The starting design is an 80-residue minibinder that lays two helices against a bacterial RelE/ParE-like toxin, the toxic component of a toxin-antitoxin system.

Target sequence: MNVLKSKWFNKWSKKSKITDDSLMSAVENFDLSSVVDLGAGLYKLRIPRPKQGKSGGFRTLIIYSKNDLALFILGFAKNEKDNISTADLTDLKKQAKHILSFSKEQVDNLVNNGTFIKVEKKNEKRKTKQ

Starting binder: QFDEDRAERKIAKLIRKFREFLEFVEERRRRRKRNKGRKSKRRRNIIDFLFELYLEMYLFLQGEYEALKKRRKRRKRRRQ

Structure prediction before any mutation:
Amino acid sequence: MNVLKSKWFNKWSKKSKITDDSLMSAVENFDLSSVVDLGAGLYKLRIPRPKQGKSGGFRTLIIYSKNDLALFILGFAKNEKDNISTADLTDLKKQAKHILSFSKEQVDNLVNNGTFIKVEKKNEKRKTKQ
Amino acid sequence: QFDEDRAERKIAKLIRKFREFLEFVEERRRRRKRNKGRKSKRRRNIIDFLFELYLEMYLFLQGEYEALKKRRKRRKRRRQ
């Protein structure tokens, strides 16, 4: 399954000190995670905080289709409102439908051109010669 | 092959849908900026995100479509 970030989310996650390992773990445990189904493959997902003295998990928006695609699109700071207006939700759901309609080749090309950025788990996906 | 024609039509349809939605989101974004107060700053990221990502995907699809059209047109000329 492709686990990806938008450019906006990538910048935000680095500033928020969220690791790719945390993102990958949240997707791997998606069925067990506390998620809010917003429709059209759009979800609110909480990323558990690593042990760095910060409270709570980060609230994120993810476009998710099991065994196909996980794309983190937006994250919210602790004090930032994460309630989504009806107009914004309608637009985000339409964007989610469009993104989920892409072929695998189109998604690969969007990764290659930097529009989407891969989430990579160093210690599990990249086992090298030991 | 007819599969290449189908792919071209699918991309053209997506480009049209993306352009229409991009224009809609841009107008909402402009209205938000004109009406911006300190209170509205707390929600600015969603519409800006929508616009920026749609624009990037739109430009990508245009590039793919033009490349596909040029390759098919050149192939067709060489065979006739």

Every structure and binding verdict here comes from computation, not experiment.

The binder's second helix makes most of the contacts. Its I46, F49 and L50 gather around target L92, while M57 and L61 meet target F102. From the first helix, L14 and F18 also reach target F102, and R28 forms salt bridges with target D88 and D91. Each candidate adds binder substitutions to the baseline, the best design so far, and is compared with it.

What happens with R28E, I46V, F49P and L50M? The candidate is predicted to bind far worse and is dropped. No reliable pose emerges, so the causes are inferred. Proline can disrupt the second helix and removes a ring that rested on target W8, I73, L74 and L92. Glutamate at 28 would face the acidic target D88 and D91. The other two substitutions alter side chains beside target L92.

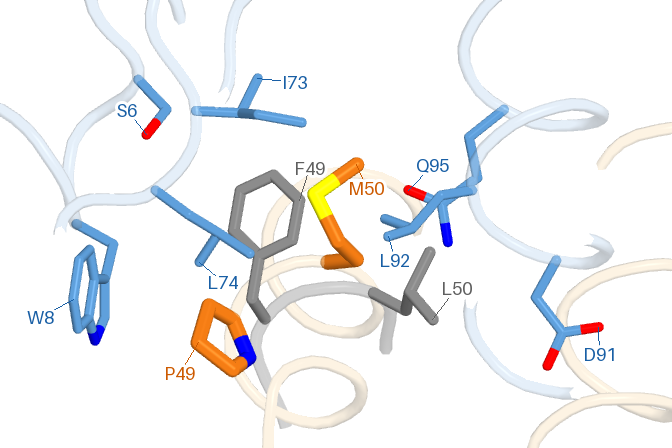
F49P and L50M near target W8, L74 and L92, with old side chains gray, new ones orange and target residues blue. Dashes in these pictures mark polar contacts in a single prediction; the text counts only contacts that most of the models share.

How do F24R and R28N fare in the first helix? They are predicted to impair binding, so the baseline stands. R24 replaces packing on target D91 with a salt bridge, but the short, neutral N28 loses both of arginine's bridges. Binder F18, F21 and I46 also lose packing, so the cost may extend beyond charge.

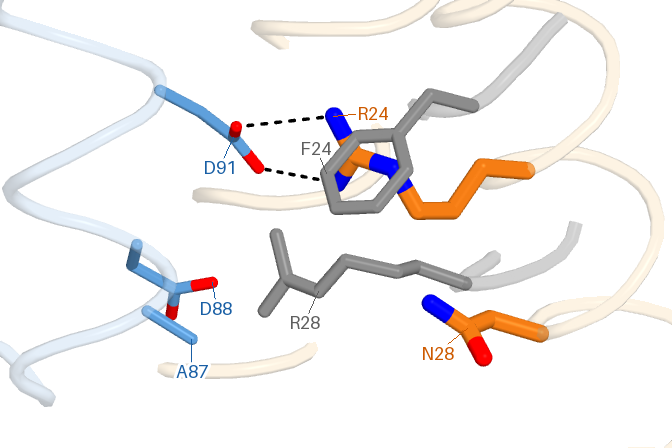
F24R and R28N with target A87, D88 and D91.

What if R28N comes with K10R, E52Q and F60M? Predicted binding is about the same, and none is kept. Position 10 makes no steady contact either way. Q52 gains a hydrogen bond to target W8, and M60 keeps the ring's contacts while adding target F102. Either these gains offset losing R28, or its bridges matter less than the previous candidate suggests.

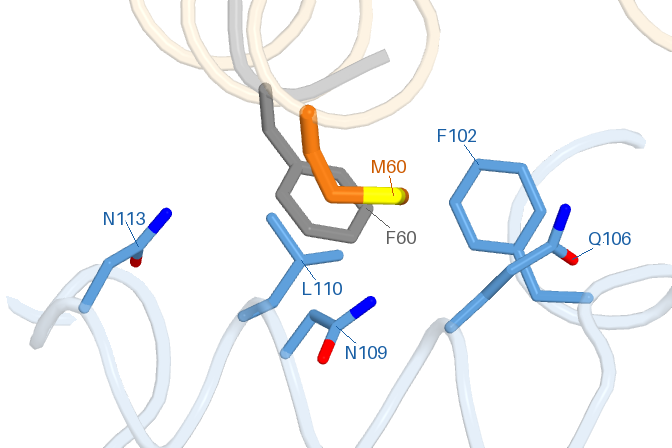
F60M with target F102, Q106, N109 and L110.

What do I11T and N45Y do? This pair is predicted to improve binding and enters the baseline. Position 11 only grazes target Q106, before and after. In the second helix, N45 lay against target W8, whereas the larger tyrosine reaches target L74 and F76 and hydrogen-bonds to the G75 backbone. A ring with a polar tip plausibly suits this strand, though it is not tested alone.

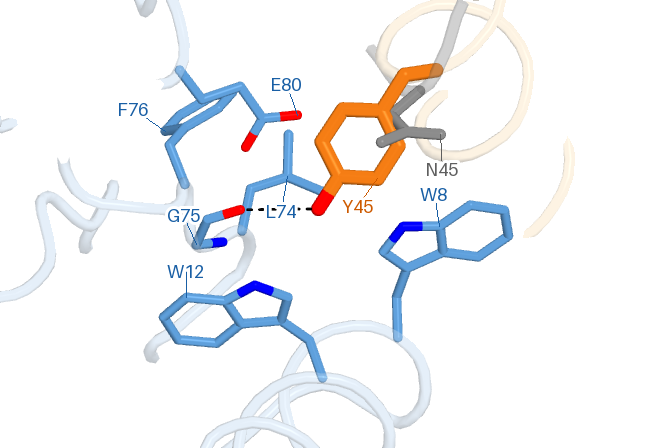
N45Y with target W8, L74, G75 and F76.

And R28K, R32Y, R42F and E52F? The result is a better predicted binder, and all four carry forward. R42 barely reached target K81, a like charge; phenylalanine removes that possible repulsion and settles against target F76, K81, D82 and I84. K28 preserves both salt bridges. Y32 gives up a bridge to target D88, while binder R43 gains one, and F52 only brushes target W8. The credit cannot be divided among them.

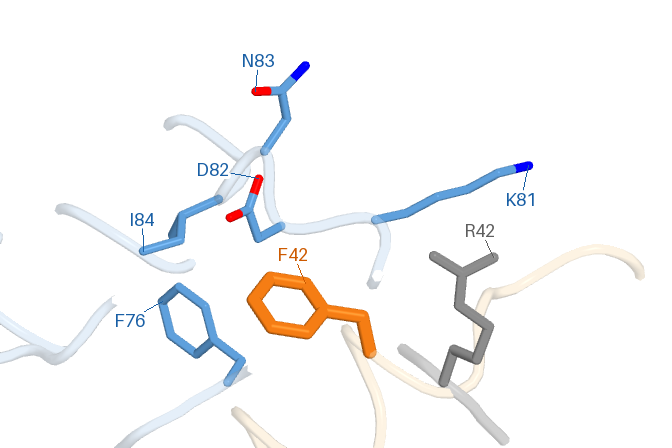
R42F with target F76, K81, D82 and I84.

Where do L14Q and F49M lead? The candidate is predicted to bind better and becomes the baseline. Q14 exchanges packing on target F102 for a hydrogen bond to Q106. M49 stays on target W8, I73 and L74 but lets go of L92 and Q95. The new bond or methionine's flexibility may help, as might binder F24 now resting on target D91.

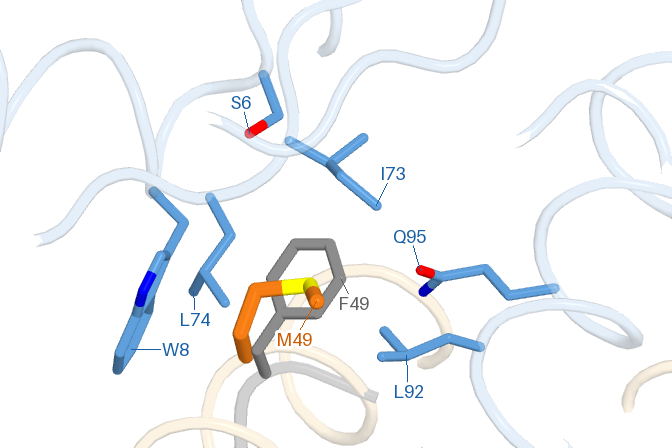
F49M with target W8, I73, L74, L92 and Q95.

What comes of F42K with L50Y? Predicted binding hardly moves, so neither stays. K42 trades ring packing for a salt bridge to target E80 and a hydrogen bond to the K81 backbone. Y50 keeps leucine's packing on target D91 and L92 and adds hydrogen bonds to D88 and D91. Binder Y45, however, loses its hold on target L74 and G75, perhaps cancelling the gains.

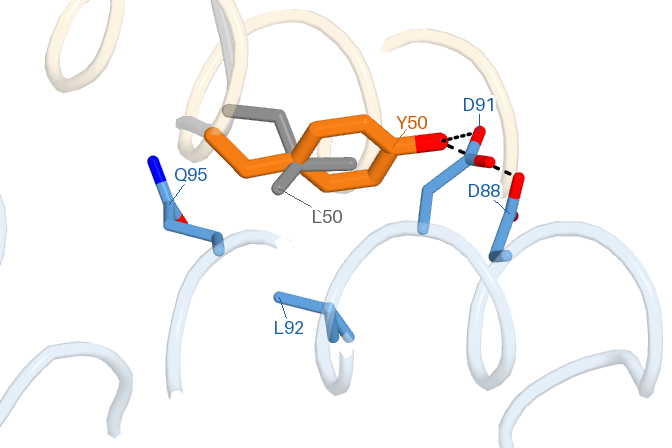
L50Y with target D88, D91, L92 and Q95.

How about Y54S and E56Y in the second helix? The candidate is an equally good predicted binder and is set aside. Serine gives up tyrosine's packing and its bond to target H98, bonding to Q95 instead. Y56 loses the salt bridge to target K7. Neither original side chain seems indispensable.

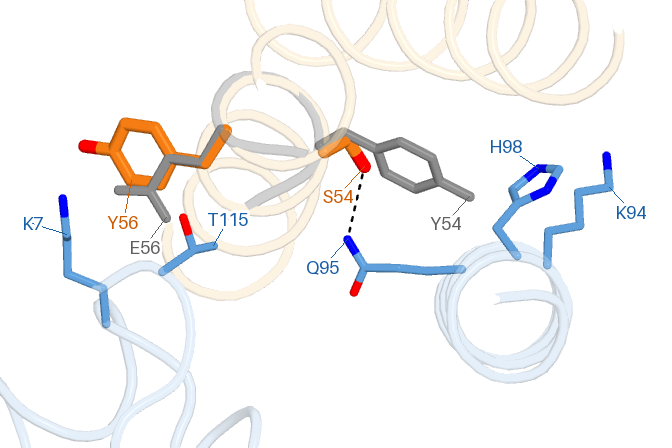
Y54S and E56Y with target K7, Q95, H98 and T115.

What is the effect of Q14E and D48W? They are predicted to impair binding and are discarded. E14 still hydrogen-bonds to target Q106, and W48 lies against target W8, as aspartate did. Binder L53 shifts from target S6 to Q95, but the contacts offer no clear explanation.

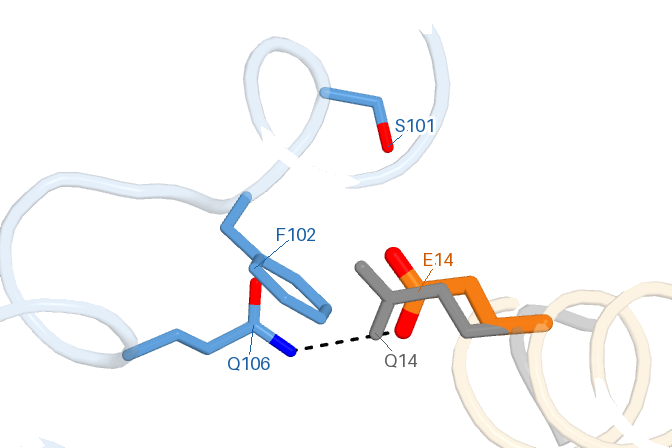
Q14E with target S101, F102 and Q106.

What about L53N and E64Y, both on the second helix? Together they make a better predicted binder, the new baseline. N53 swaps packing on target S6 for a hydrogen bond to Q95. Y64 replaces a bond to target N109 with one to E105 and rests against E105 and Q106. Binder Q14 also gains a bond to target S101. Matching polar partners may outweigh the packing that binder F24 and L50 lose.

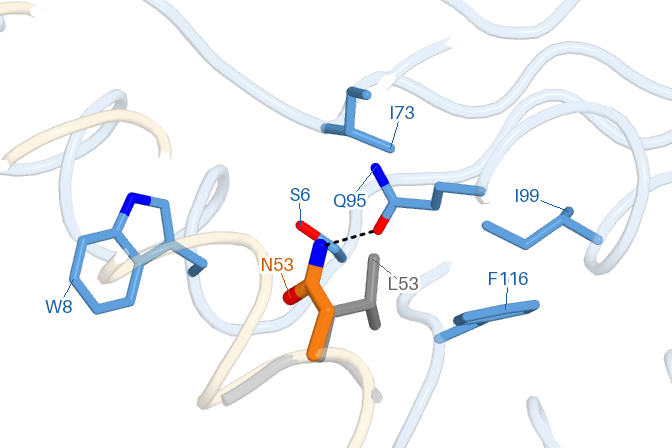
L53N with target S6, W8 and Q95.

How does F24H with R38K compare? Predicted binding is level, and the baseline holds. Histidine turns a glancing contact with target D91 into a hydrogen bond, while binder Q14 loses its bond to target S101. Position 38, in a loop, has no steady partner with either side chain.

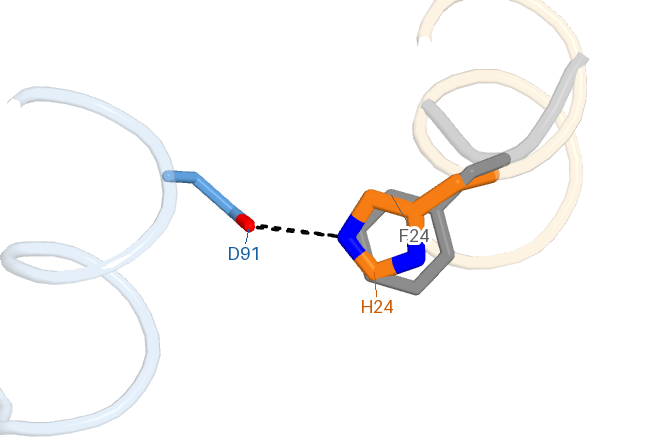
F24H with target D91.

And R38K with M57L? The candidate is predicted to bind about as well and is not adopted. K38 again finds no partner. Leucine keeps methionine's contacts with target I99 and F102 and adds L110 and F116, so this hydrophobic patch appears to accept either shape.

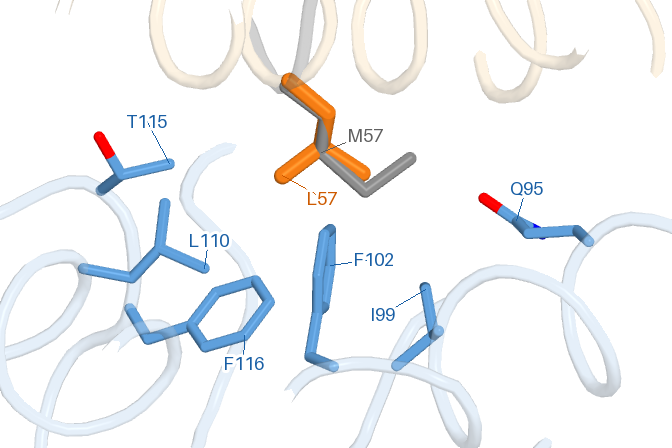
M57L with target I99, F102, L110 and F116.

What if R38K accompanies Y64F instead? Again predicted binding is essentially unchanged, as is the baseline. F64 loses the hydrogen bond to target E105 but still lies on E105 and Q106. With K38 still out of contact, this suggests that the hydroxyl adds little.

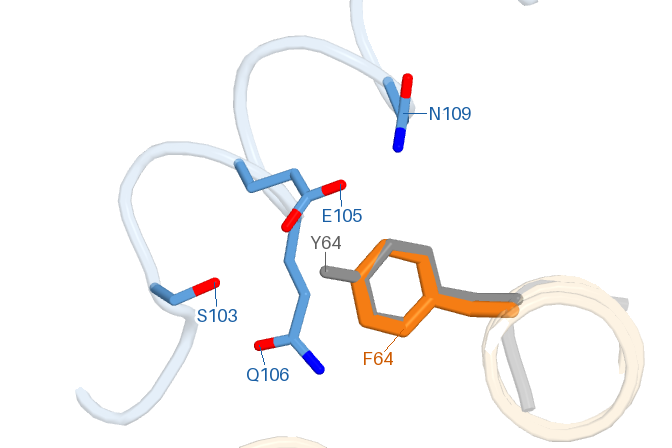
Y64F with target E105 and Q106.

What do Y54M and E56L bring? They leave predicted binding much the same and are not retained. M54 covers target Q95 and H98 without tyrosine's hydrogen bond. L56 replaces the salt bridge with packing on target K7 and T115. Nonpolar contact seems an adequate exchange here.

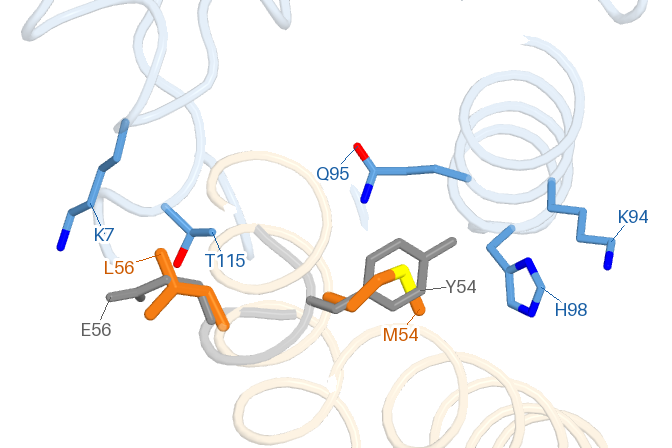
Y54M and E56L with target K7, Q95, H98 and T115.

How do R43K and F52Y perform? The candidate is a comparable predicted binder, and the baseline remains. Lysine loses arginine's packing on target D88 but preserves the salt bridge and the hydrogen bond to target S85. Y52 rests on target W8 as phenylalanine did, so the chemistry is largely conserved.

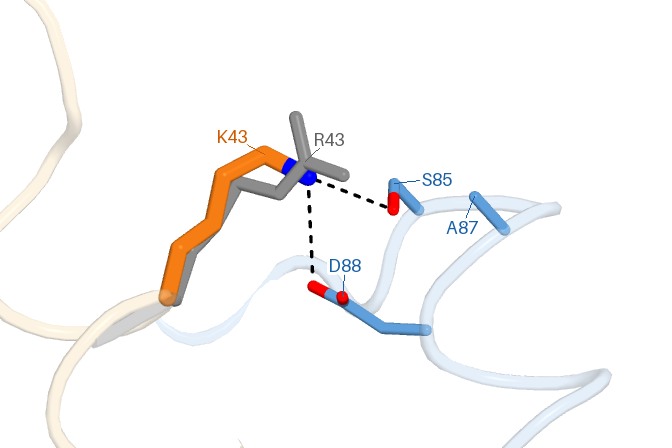
R43K with target S85, A87 and D88.

What follows from F2I, E56Q, F60Y and Y64A? Predicted binding shows no real change, and they are left out. Position 2 stays clear of the target, Q56 loses the bridge to target K7, and A64 abandons target E105 and Q106. Y60 keeps its packing and adds a hydrogen bond to target N109, which may compensate.

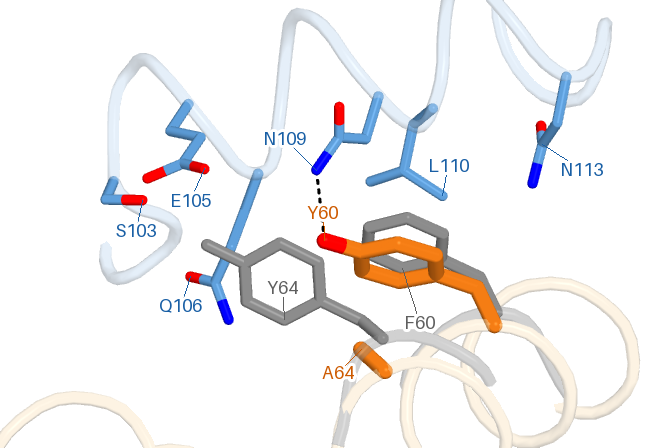
F60Y and Y64A with target E105, Q106, N109 and L110.

The best design is therefore the baseline reached with L53N and E64Y, which also carries I11T, L14Q, R28K, R32Y, R42F, N45Y, F49M and E52F. It is predicted to bind far better than the start, with a confidently modelled interface.

Final binder: QFDEDRAERKTAKQIRKFREFLEFVEEKRRRYKRNKGRKSKFRRYIIDMLFFNYLEMYLFLQGYYEALKKRRKRRKRRRQ

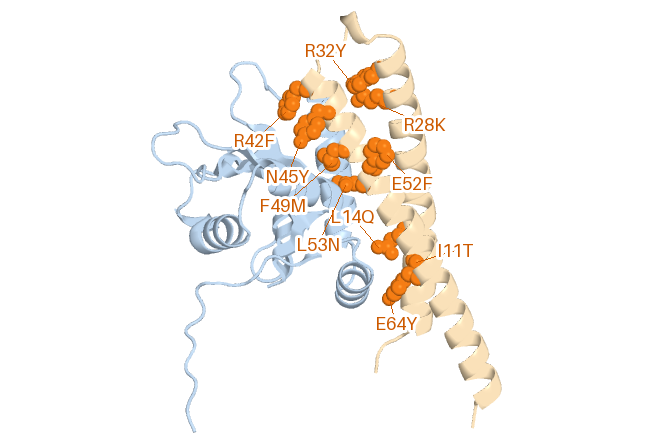
The final complex, with the target pale blue, the binder pale orange and side chains that differ from the start as orange spheres.

For this target, the predictions favor an intact second helix with a mostly hydrophobic face. That means tyrosine at binder 45 and methionine at 49 against target W8 and L74, isoleucine at 46 against target L92, and methionine or leucine at 57 against target I99 and F102. Binder F18, F21 and L61 extend the packing, and bulky side chains at 42 and 60 cover target F76 and L110 respectively.

Around this face, they favor neutral hydrogen-bonding side chains at binder 11 and 14 for target Q106 and at 53 for target Q95, with positive charges at 28 and 43 for target D91 and D88. Binder positions 54, 56 and 64 look tolerant, and 38 appears to contribute little. Avoid proline at 49 and glutamate at 28, and be wary of F24R, Q14E and D48W. Each appears only in a poorer predicted binder, though always alongside other substitutions.